A tryptophan on a strand near the N-terminus was the most distinctive residue of the site on the target, an endonuclease/exonuclease/phosphatase domain-containing protein from Hibiscus trionum. Structures and binding outcomes alike were derived from computed models rather than measurements.

Target sequence: MNSLLICWNVRGLGKPEKVRAVTKVVKSKKAKMAFLQESKMSLFAPSLIKRLKGRLFSECVFSPSVGASGGLISLWDGNFFRVRSSMVTDRWIGLVGLFVSCSSECLLINLYAPNDLPSRKRVFEEISEFIV

Starting minibinder, 67 residues: MKVKVSFASDDSPEASEEESYEEAEKKVREKPANSYGLIFMPDKKEKKEEVKEKIKRLLKLILEAKN

Backbone model:
């Protein structure tokens, strides 16, 4: 099974059952990266971050939820992907860096697109500036 | 350029597969979503400006062509 990236709109990480489900799936798929959306968490306890990383991921970047929605988490194995630059917003997390198997810099986007067109255009412009 | 596109649908994990840019573009046109995992992996032969334009094109399909 191709397992490099797991992308999952988790619809909340407040319940321990969901955290265990996430760690089980990433472990069984031997994922190198996990992009999670809709964490619904404004604060991340160090113990939760440690649990999400487990033994698979050394790196974690997150964006807290705003109000009752959103929240992004990007997790990865630093031995497989080395970040040069990053950007964290409420709707997307961008990473620029090198996979160990790649000779050219790669762009990684964890995206939770807004519903309205003006906000979608703003997000497009933000990402466009990040890659310039 | 190779691309990975994963759509995060309602509470279901999605594993990505590496695909050509053209395959990824077709996939994006065919399937609406609000959550994405995207990896853009340029070849060393590609010019930087061409890579940037392809990335912007795919993002525009995702963000500005709401279905």
């Amino acid at each position: 099974m191709n397992s490099l990236l797991i992308c999952w709109n988790v619809r909340g990480l407040g319940k321990p059952e969901k955290v265990r489900a996430v760690t089980k799936v990433v472990k069984s798929k031997k994922a190198k990266m996990a992009f999670l959306q809709e964490s619904k968490m404004s604060l991340f306890a160090p113990s939760l971050i440690k649990r999400l990383k487990g033994r698979l991921f050394s790196e974690c970047v997150f964006s807290p939820s705003v109000g009752a929605s959103g929240g992004l988490i990007s997790l990865w194995d630093g031995n497989f992907f080395r970040v040069r630059s990053s950007m964290v917003t409420d709707r997307w997390i961008g990473l620029v860096g090198l996979f160990v198997s790649c000779s050219s810099e790669c762009l990684l986007i964890n995206l939770y697109a807004p519903n309205d067109l003006p906000s979608r255009k703003r997000v497009f412009e933000e990402i466009s500036e990040f890659i310039v | 350029m190779k691309v990975k596109v994963s759509f995060a649908s309602d509470d279901s994990p999605e594993a990505s597969e590496e695909e050509s840019y053209e395959e990824a573009e077709k996939k994006v046109r065919e399937k609406p979503a609000n959550s994405y995992g995207l990896i853009f992996m340029p070849d060393k032969k590609e010019k930087k400006e061409e890579v940037k334009e392809k990335i912007k094109r795919l993002l525009k399909l995702i963000l500005e062509a709401k279905n």

Initially, a binder loop ran along target L5 to R11, past the tryptophan, W8. The binder's second strand paired with target L107, I109 and L111, and its second helix lay against target F124, I127 and I131. Each candidate carried binder mutations made on the parent, the best design up to that point.

The affinity of the A8P/D10S/K66E candidate was estimated to be close to the parent's. Binder P8 still lay against target C7 and W8. Serine 10 lost the aspartate's salt bridge to target R11, suggesting that this pairing was dispensable, and position 66 stayed clear of the target.

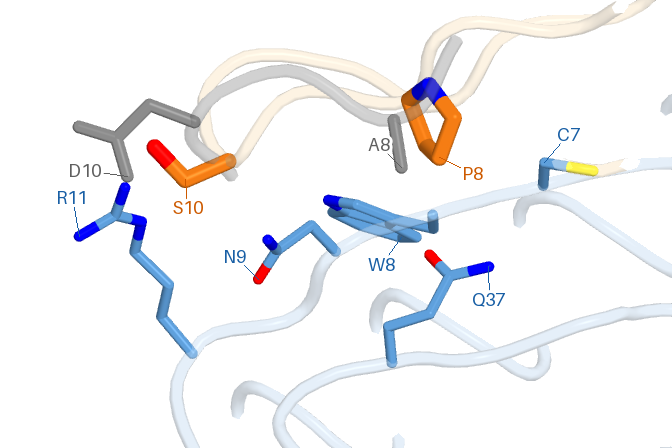
A8P and D10S beside target C7, W8, N9 and R11, with old side chains gray, new ones orange and target residues blue. In every panel, a dashed line is a polar contact in that particular model; a bond that most other predictions lack is treated as absent in the text.

Introduced together, A8V, K44L and L63Y were a major predicted setback for binding. The binder shifted, and position 63 left target L111, V123 and F124 for the N115 to L117 loop. Binder L44 reached target V96, L107 and I131, but these new hydrophobic contacts evidently did not compensate.

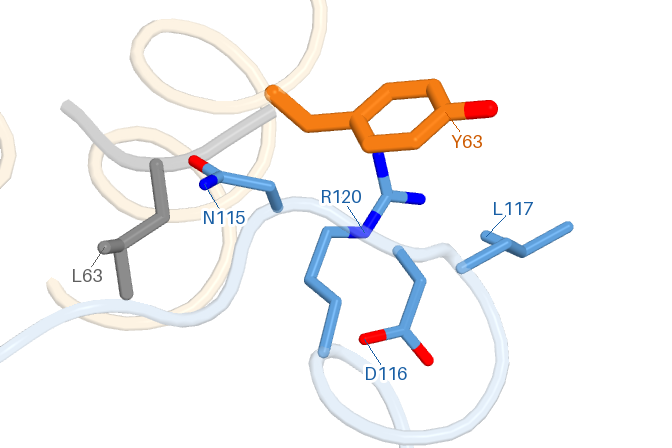
L63Y near target N115, D116, L117 and R120, with the old binder overlaid on the new pose.

S9D/D10S/K44E did essentially nothing to predicted binding. Binder E44 gained a hydrogen bond to target S103 and binder D9 a backbone hydrogen bond to target R11, while the salt bridges to target R11 and K18 disappeared. These polar exchanges may have balanced out.

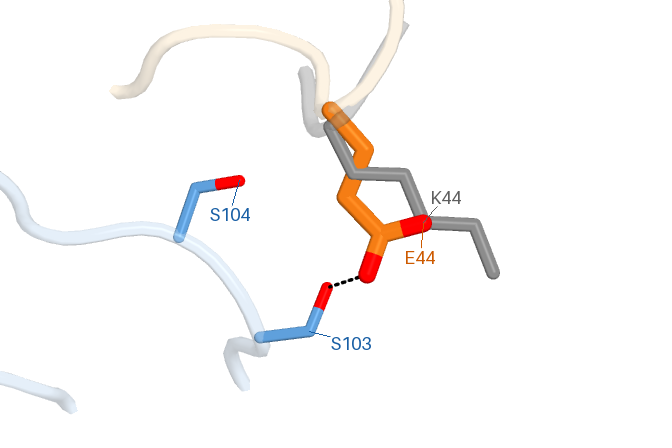
K44E beside target S103 and S104.

The sequence containing A8P, A15Q and E18F was predicted to bind more tightly and became the parent. Binder positions 15 and 18 had only grazed the target. Now Q15 hydrogen-bonded to target S3 and rested against I6, while F18 met target L4. Since A8P had appeared in a neutral candidate, this fuller coverage of the target's N-terminus was the likelier cause, though no mutation was isolated.

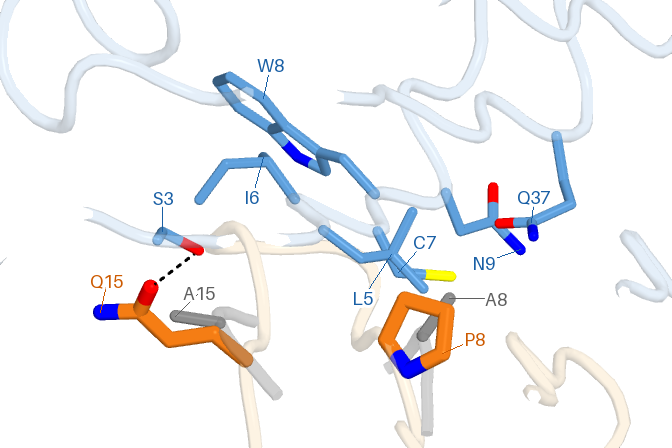
A8P and A15Q along target S3, I6, C7 and W8.

Relative to the new parent, S9D/D10G/K44E/A65K made the modelled interaction neither stronger nor weaker. Again the salt bridge to target R11 was lost and binder E44 hydrogen-bonded to target S103. Binder K65 merely brushed target R120.

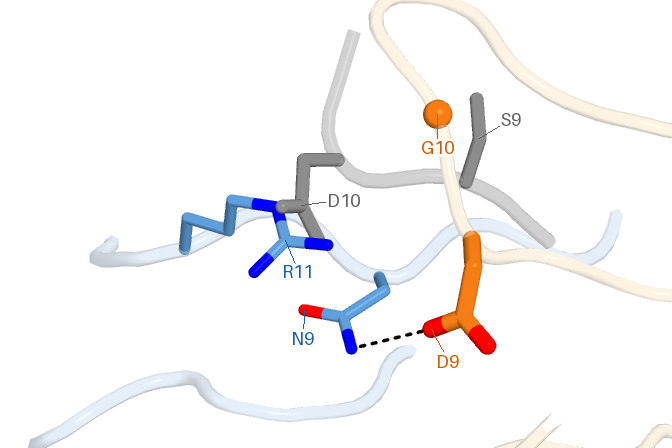
D10G and S9D near target N9 and R11.

With S35D, L38A and D43A, the complex was predicted to form far less readily. On the binder's second strand, position 35 lost its hydrogen bond to target N9, and position 38 lost both backbone pairing and side-chain contact with target I109. Alanine, small and a poor strand former, may have loosened the strand. Loop position 43 had little contact to lose.

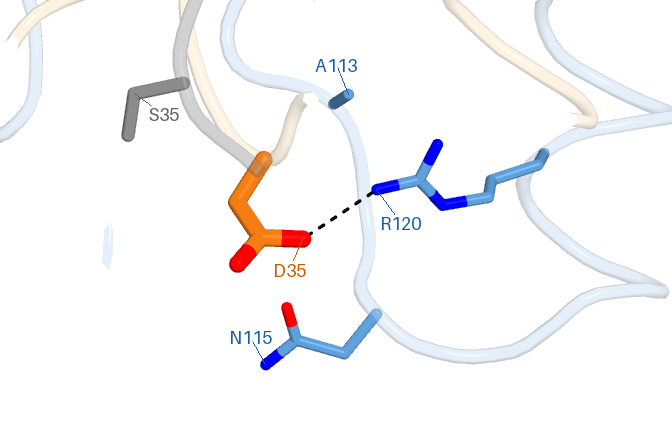
S35D near target A113, N115 and R120, with the old binder overlaid on the new pose.

The affinity of the S12N/P13T/F40L candidate was estimated to be lower than the parent's. Threonine 13 kept contact with target W8 but traded V25 for I6 and C7, and neighbouring binder E14 lost its backbone bond to target C7. Binder N12 remained peripheral and L40 still paired with target L107, so a disturbed loop was one plausible cause.

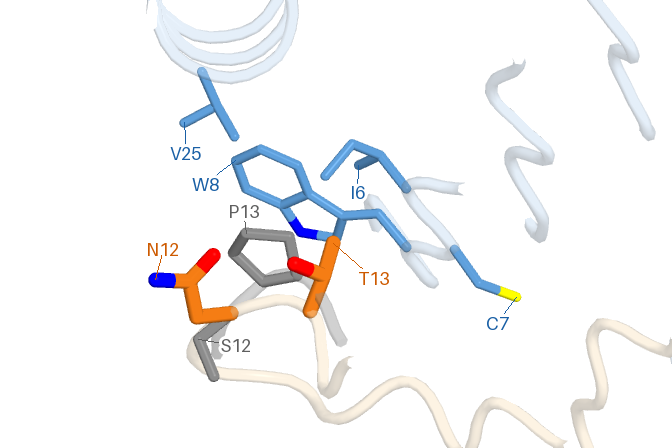
P13T and S12N near target I6, C7, W8 and V25.

P13A, N34H and K66Q were together a neutral change for predicted binding. Alanine 13 also lost target V25, so that contact appeared nonessential. Histidine 34 added hydrogen bonds to target A113 and N115, and glutamine 66 removed a positive charge beside target R120, without net benefit.

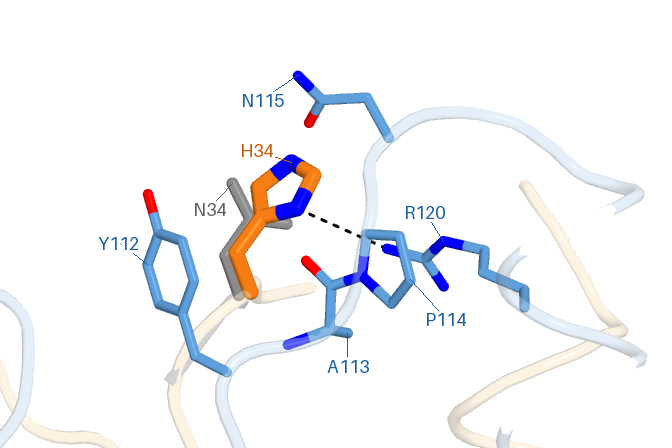
N34H beside target A113, P114 and N115.

K4E/S12G improved predicted binding and was carried forward. On the binder's first strand, glutamate 4 replaced the lysine's contacts with target L4 and L5 by a hydrogen bond to target S3. Glycine 12 hardly met the target, but its flexibility may have helped binder S9 form a new backbone bond with target N9. The two contributions could not be separated.

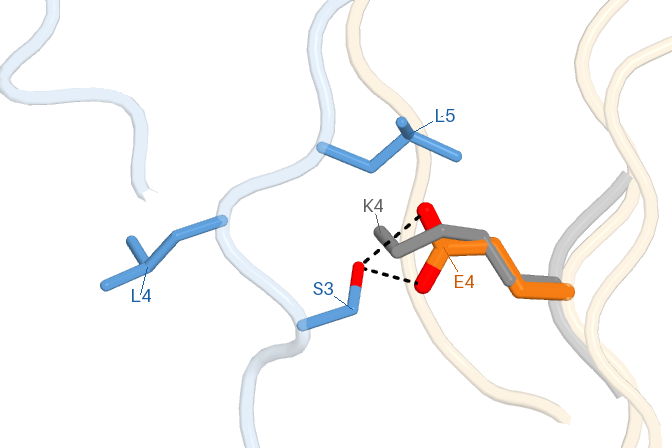
K4E beside target S3, L4 and L5.

The sequence containing D10P and K44E bound with unchanged predicted tightness, and the parent was retained. Proline 10 gave up the salt bridge but nestled against target N9 and R11. Binder E44 again hydrogen-bonded to target S103.

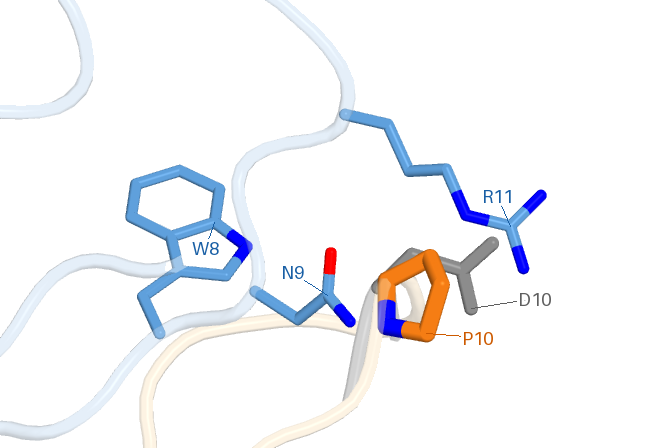
D10P beside target W8, N9 and R11.

Relative to the parent, E14D/K45G left the computed interaction about as strong. Binder position 14 held target C7 through its backbone, which the shorter aspartate preserved, and position 45 made no lasting contact either way.

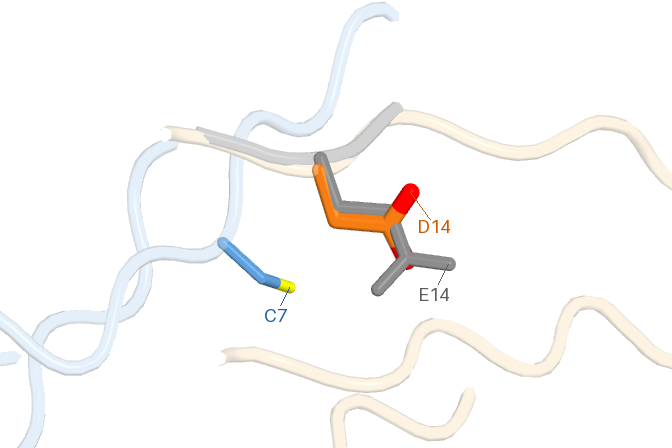
E14D beside target C7.

With F18A and L63H, the modelled complex formed much less readily. Alanine 18 lost the phenylalanine's contacts with target M1 and S3. Histidine 63 stayed by target R120 and F124 but no longer reached L111 or V123. Binder E4 and S9 also lost their hydrogen bonds, so the damage may have come from either end of the interface.

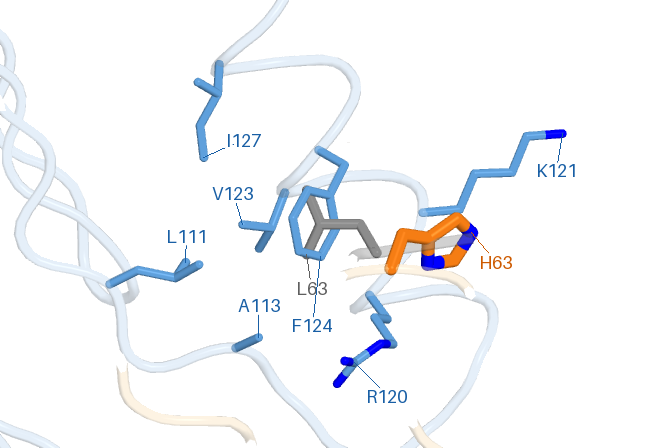
L63H near target L111, R120, V123 and F124.

The affinity of the D10P/V51A/L59M/L63Q candidate was estimated to be higher, and it became the parent. Binder P10 behaved as before, and A51 lay away from the target. Flexible methionine 59 kept the leucine's contacts with target I109, F124 and I127. Glutamine 63 retained target R120 and F124 but lost L111 and V123, so that loss alone was unlikely to explain the histidine result. Binder I62 now met target F124 and binder A33 hydrogen-bonded to target R120, suggesting a reseated helix, although no single mutation could be credited.

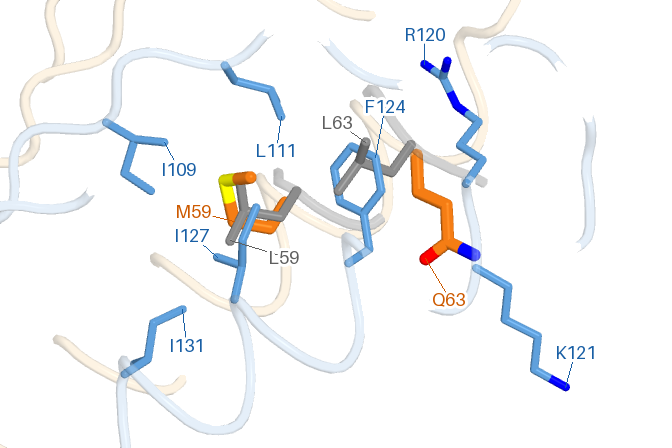
L63Q and L59M near target I109, R120, F124 and I127.

Introduced into this binder, S16L, Y36F, K44V and A65G were a severe predicted setback. The binder changed position, and residue 36 lost its backbone pairing with target L111, while L16 and G65 made no persistent contact. Binder V44 settled against target C106 and L107, so, as with leucine, a hydrophobic residue there may have encouraged a competing arrangement.

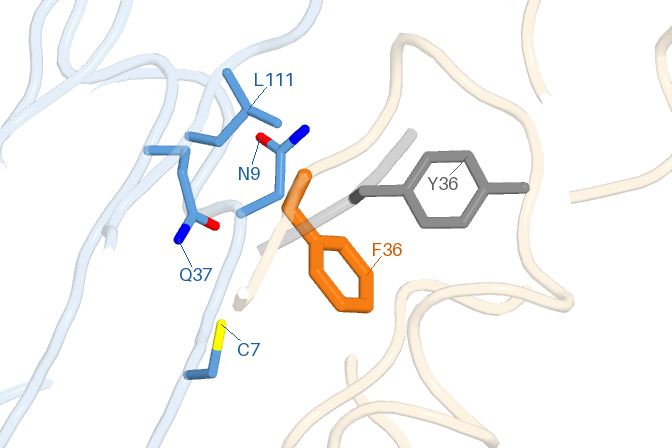
Y36F near target C7, Q37 and L111, with the old binder overlaid on the new pose.

P8A/Y36W sharply reduced predicted binding. Tryptophan 36 still paired with target L111, whereas alanine 8 lost target Q37, and binder S9 and A33 lost their bonds to target N9 and R120. Alanine had served at position 8 earlier, which cast suspicion on the bulkier ring, but the contacts did not explain so large a drop.

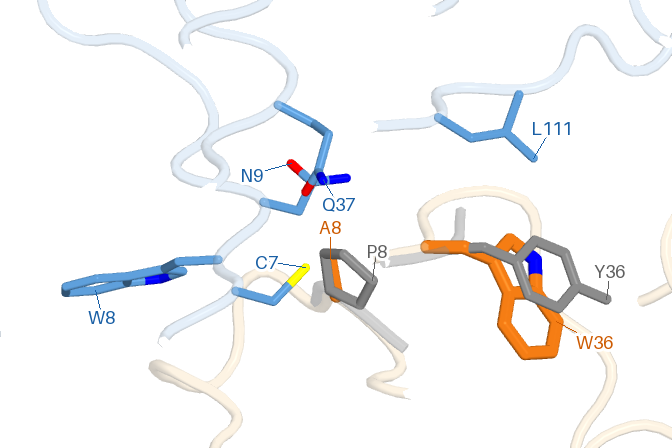
P8A and Y36W near target C7, W8, Q37 and L111.

The sequence containing S6A, L38I, D43Y and K44Y was predicted to bind far more loosely. Binder A6 still touched target C7, but branched isoleucine 38 kept only its backbone pairing with target I109. In a displaced binder, Y43 lay among target V96, C106, L107 and I131, and Y44 met target S104. Added contact in this region again accompanied lost bonds to target S3 and N9.

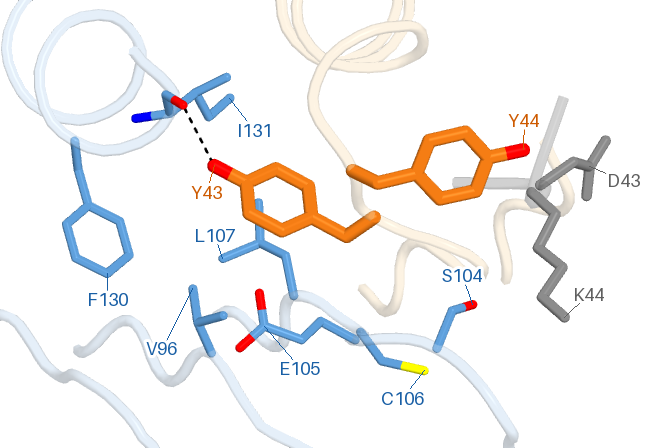
D43Y and K44Y near target V96, S104, L107 and I131, with the old binder overlaid on the new pose.

Relative to the parent, E4W/L38Q/K52R made the predicted interaction far weaker. No reliable placement emerged, so the new contacts were unknown. The replaced residues had engaged target S3, I109, I131 and V132, and a polar glutamine was plausibly a poor partner for target I109.

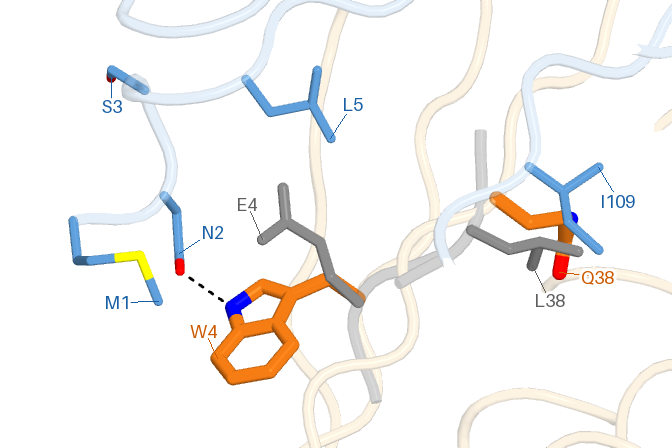
L38Q and E4W with target S3, L5 and I109.

With P8Y, S9Q, P13D and I39F, the complex was expected to form much less readily. Binder Y8 kept only target W8, while Q9 and D13 drifted toward target K29, and backbone bonds to target C7 and N9 vanished. Binder F39 exchanged target L5 for M33 and C106. Detachment of the loop seemed the likelier cause.

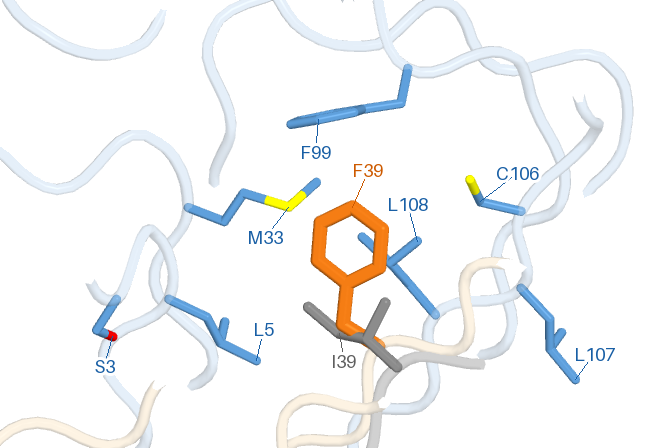
I39F among target L5, M33, F99, C106 and L108.

The affinity of the P8Y/F18Y/D43E/A65P candidate was estimated to be far below the parent's. The binder slid, and Y8 took over the backbone bonds to target C7 and N9 from binder E14 and S9, suggesting a changed register. Binder Y18 lost target M1 and S3, and neither E43 nor P65 engaged the target.

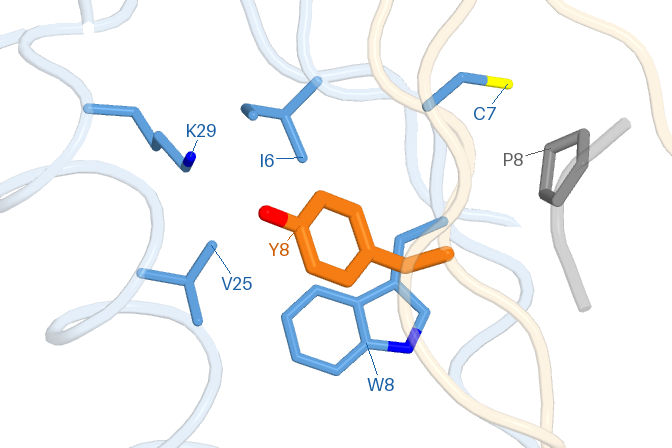
P8Y near target I6, C7, W8 and V25, with the old binder overlaid on the new pose.

The best design carried K4E, A8P, D10P, S12G, A15Q, E18F, V51A, L59M and L63Q. It had a confidently modelled interface and was predicted to bind far better than the start.

Final sequence: MKVEVSFPSPDGPEQSEFESYEEAEKKVREKPANSYGLIFMPDKKEKKEEAKEKIKRLMKLIQEAKN

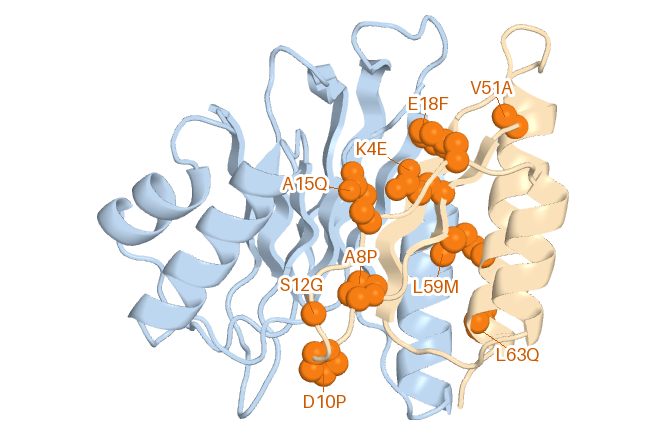
The final complex, with the target pale blue, the binder pale orange and side chains differing from the start as orange spheres.

The predictions favored a binder that paired its backbone with two target strands. Binder Y36, L38 and F40 ran along target L111, I109 and L107, and every candidate altering Y36 or L38 fared far worse, although always with other mutations present. Along target C7 to N9, the models favored compact residues at binder positions 8 and 13 and backbone bonds from positions 9 and 14. The target's N-terminus appeared to suit polar E4 and Q15 together with aromatic F18. On the helix, hydrophobic I55, M59 and I62 covered target F124, I127 and I131, with leucine or glutamine at position 63.

The salt bridge to target R11 appeared optional, and a hydrogen bond from position 44 offered no evident gain. The predictions argued, with the same caveat about combined mutations, against rings at position 63, tyrosine at position 8, and hydrophobic or aromatic residues at position 44, where new contacts repeatedly came with a displaced binder.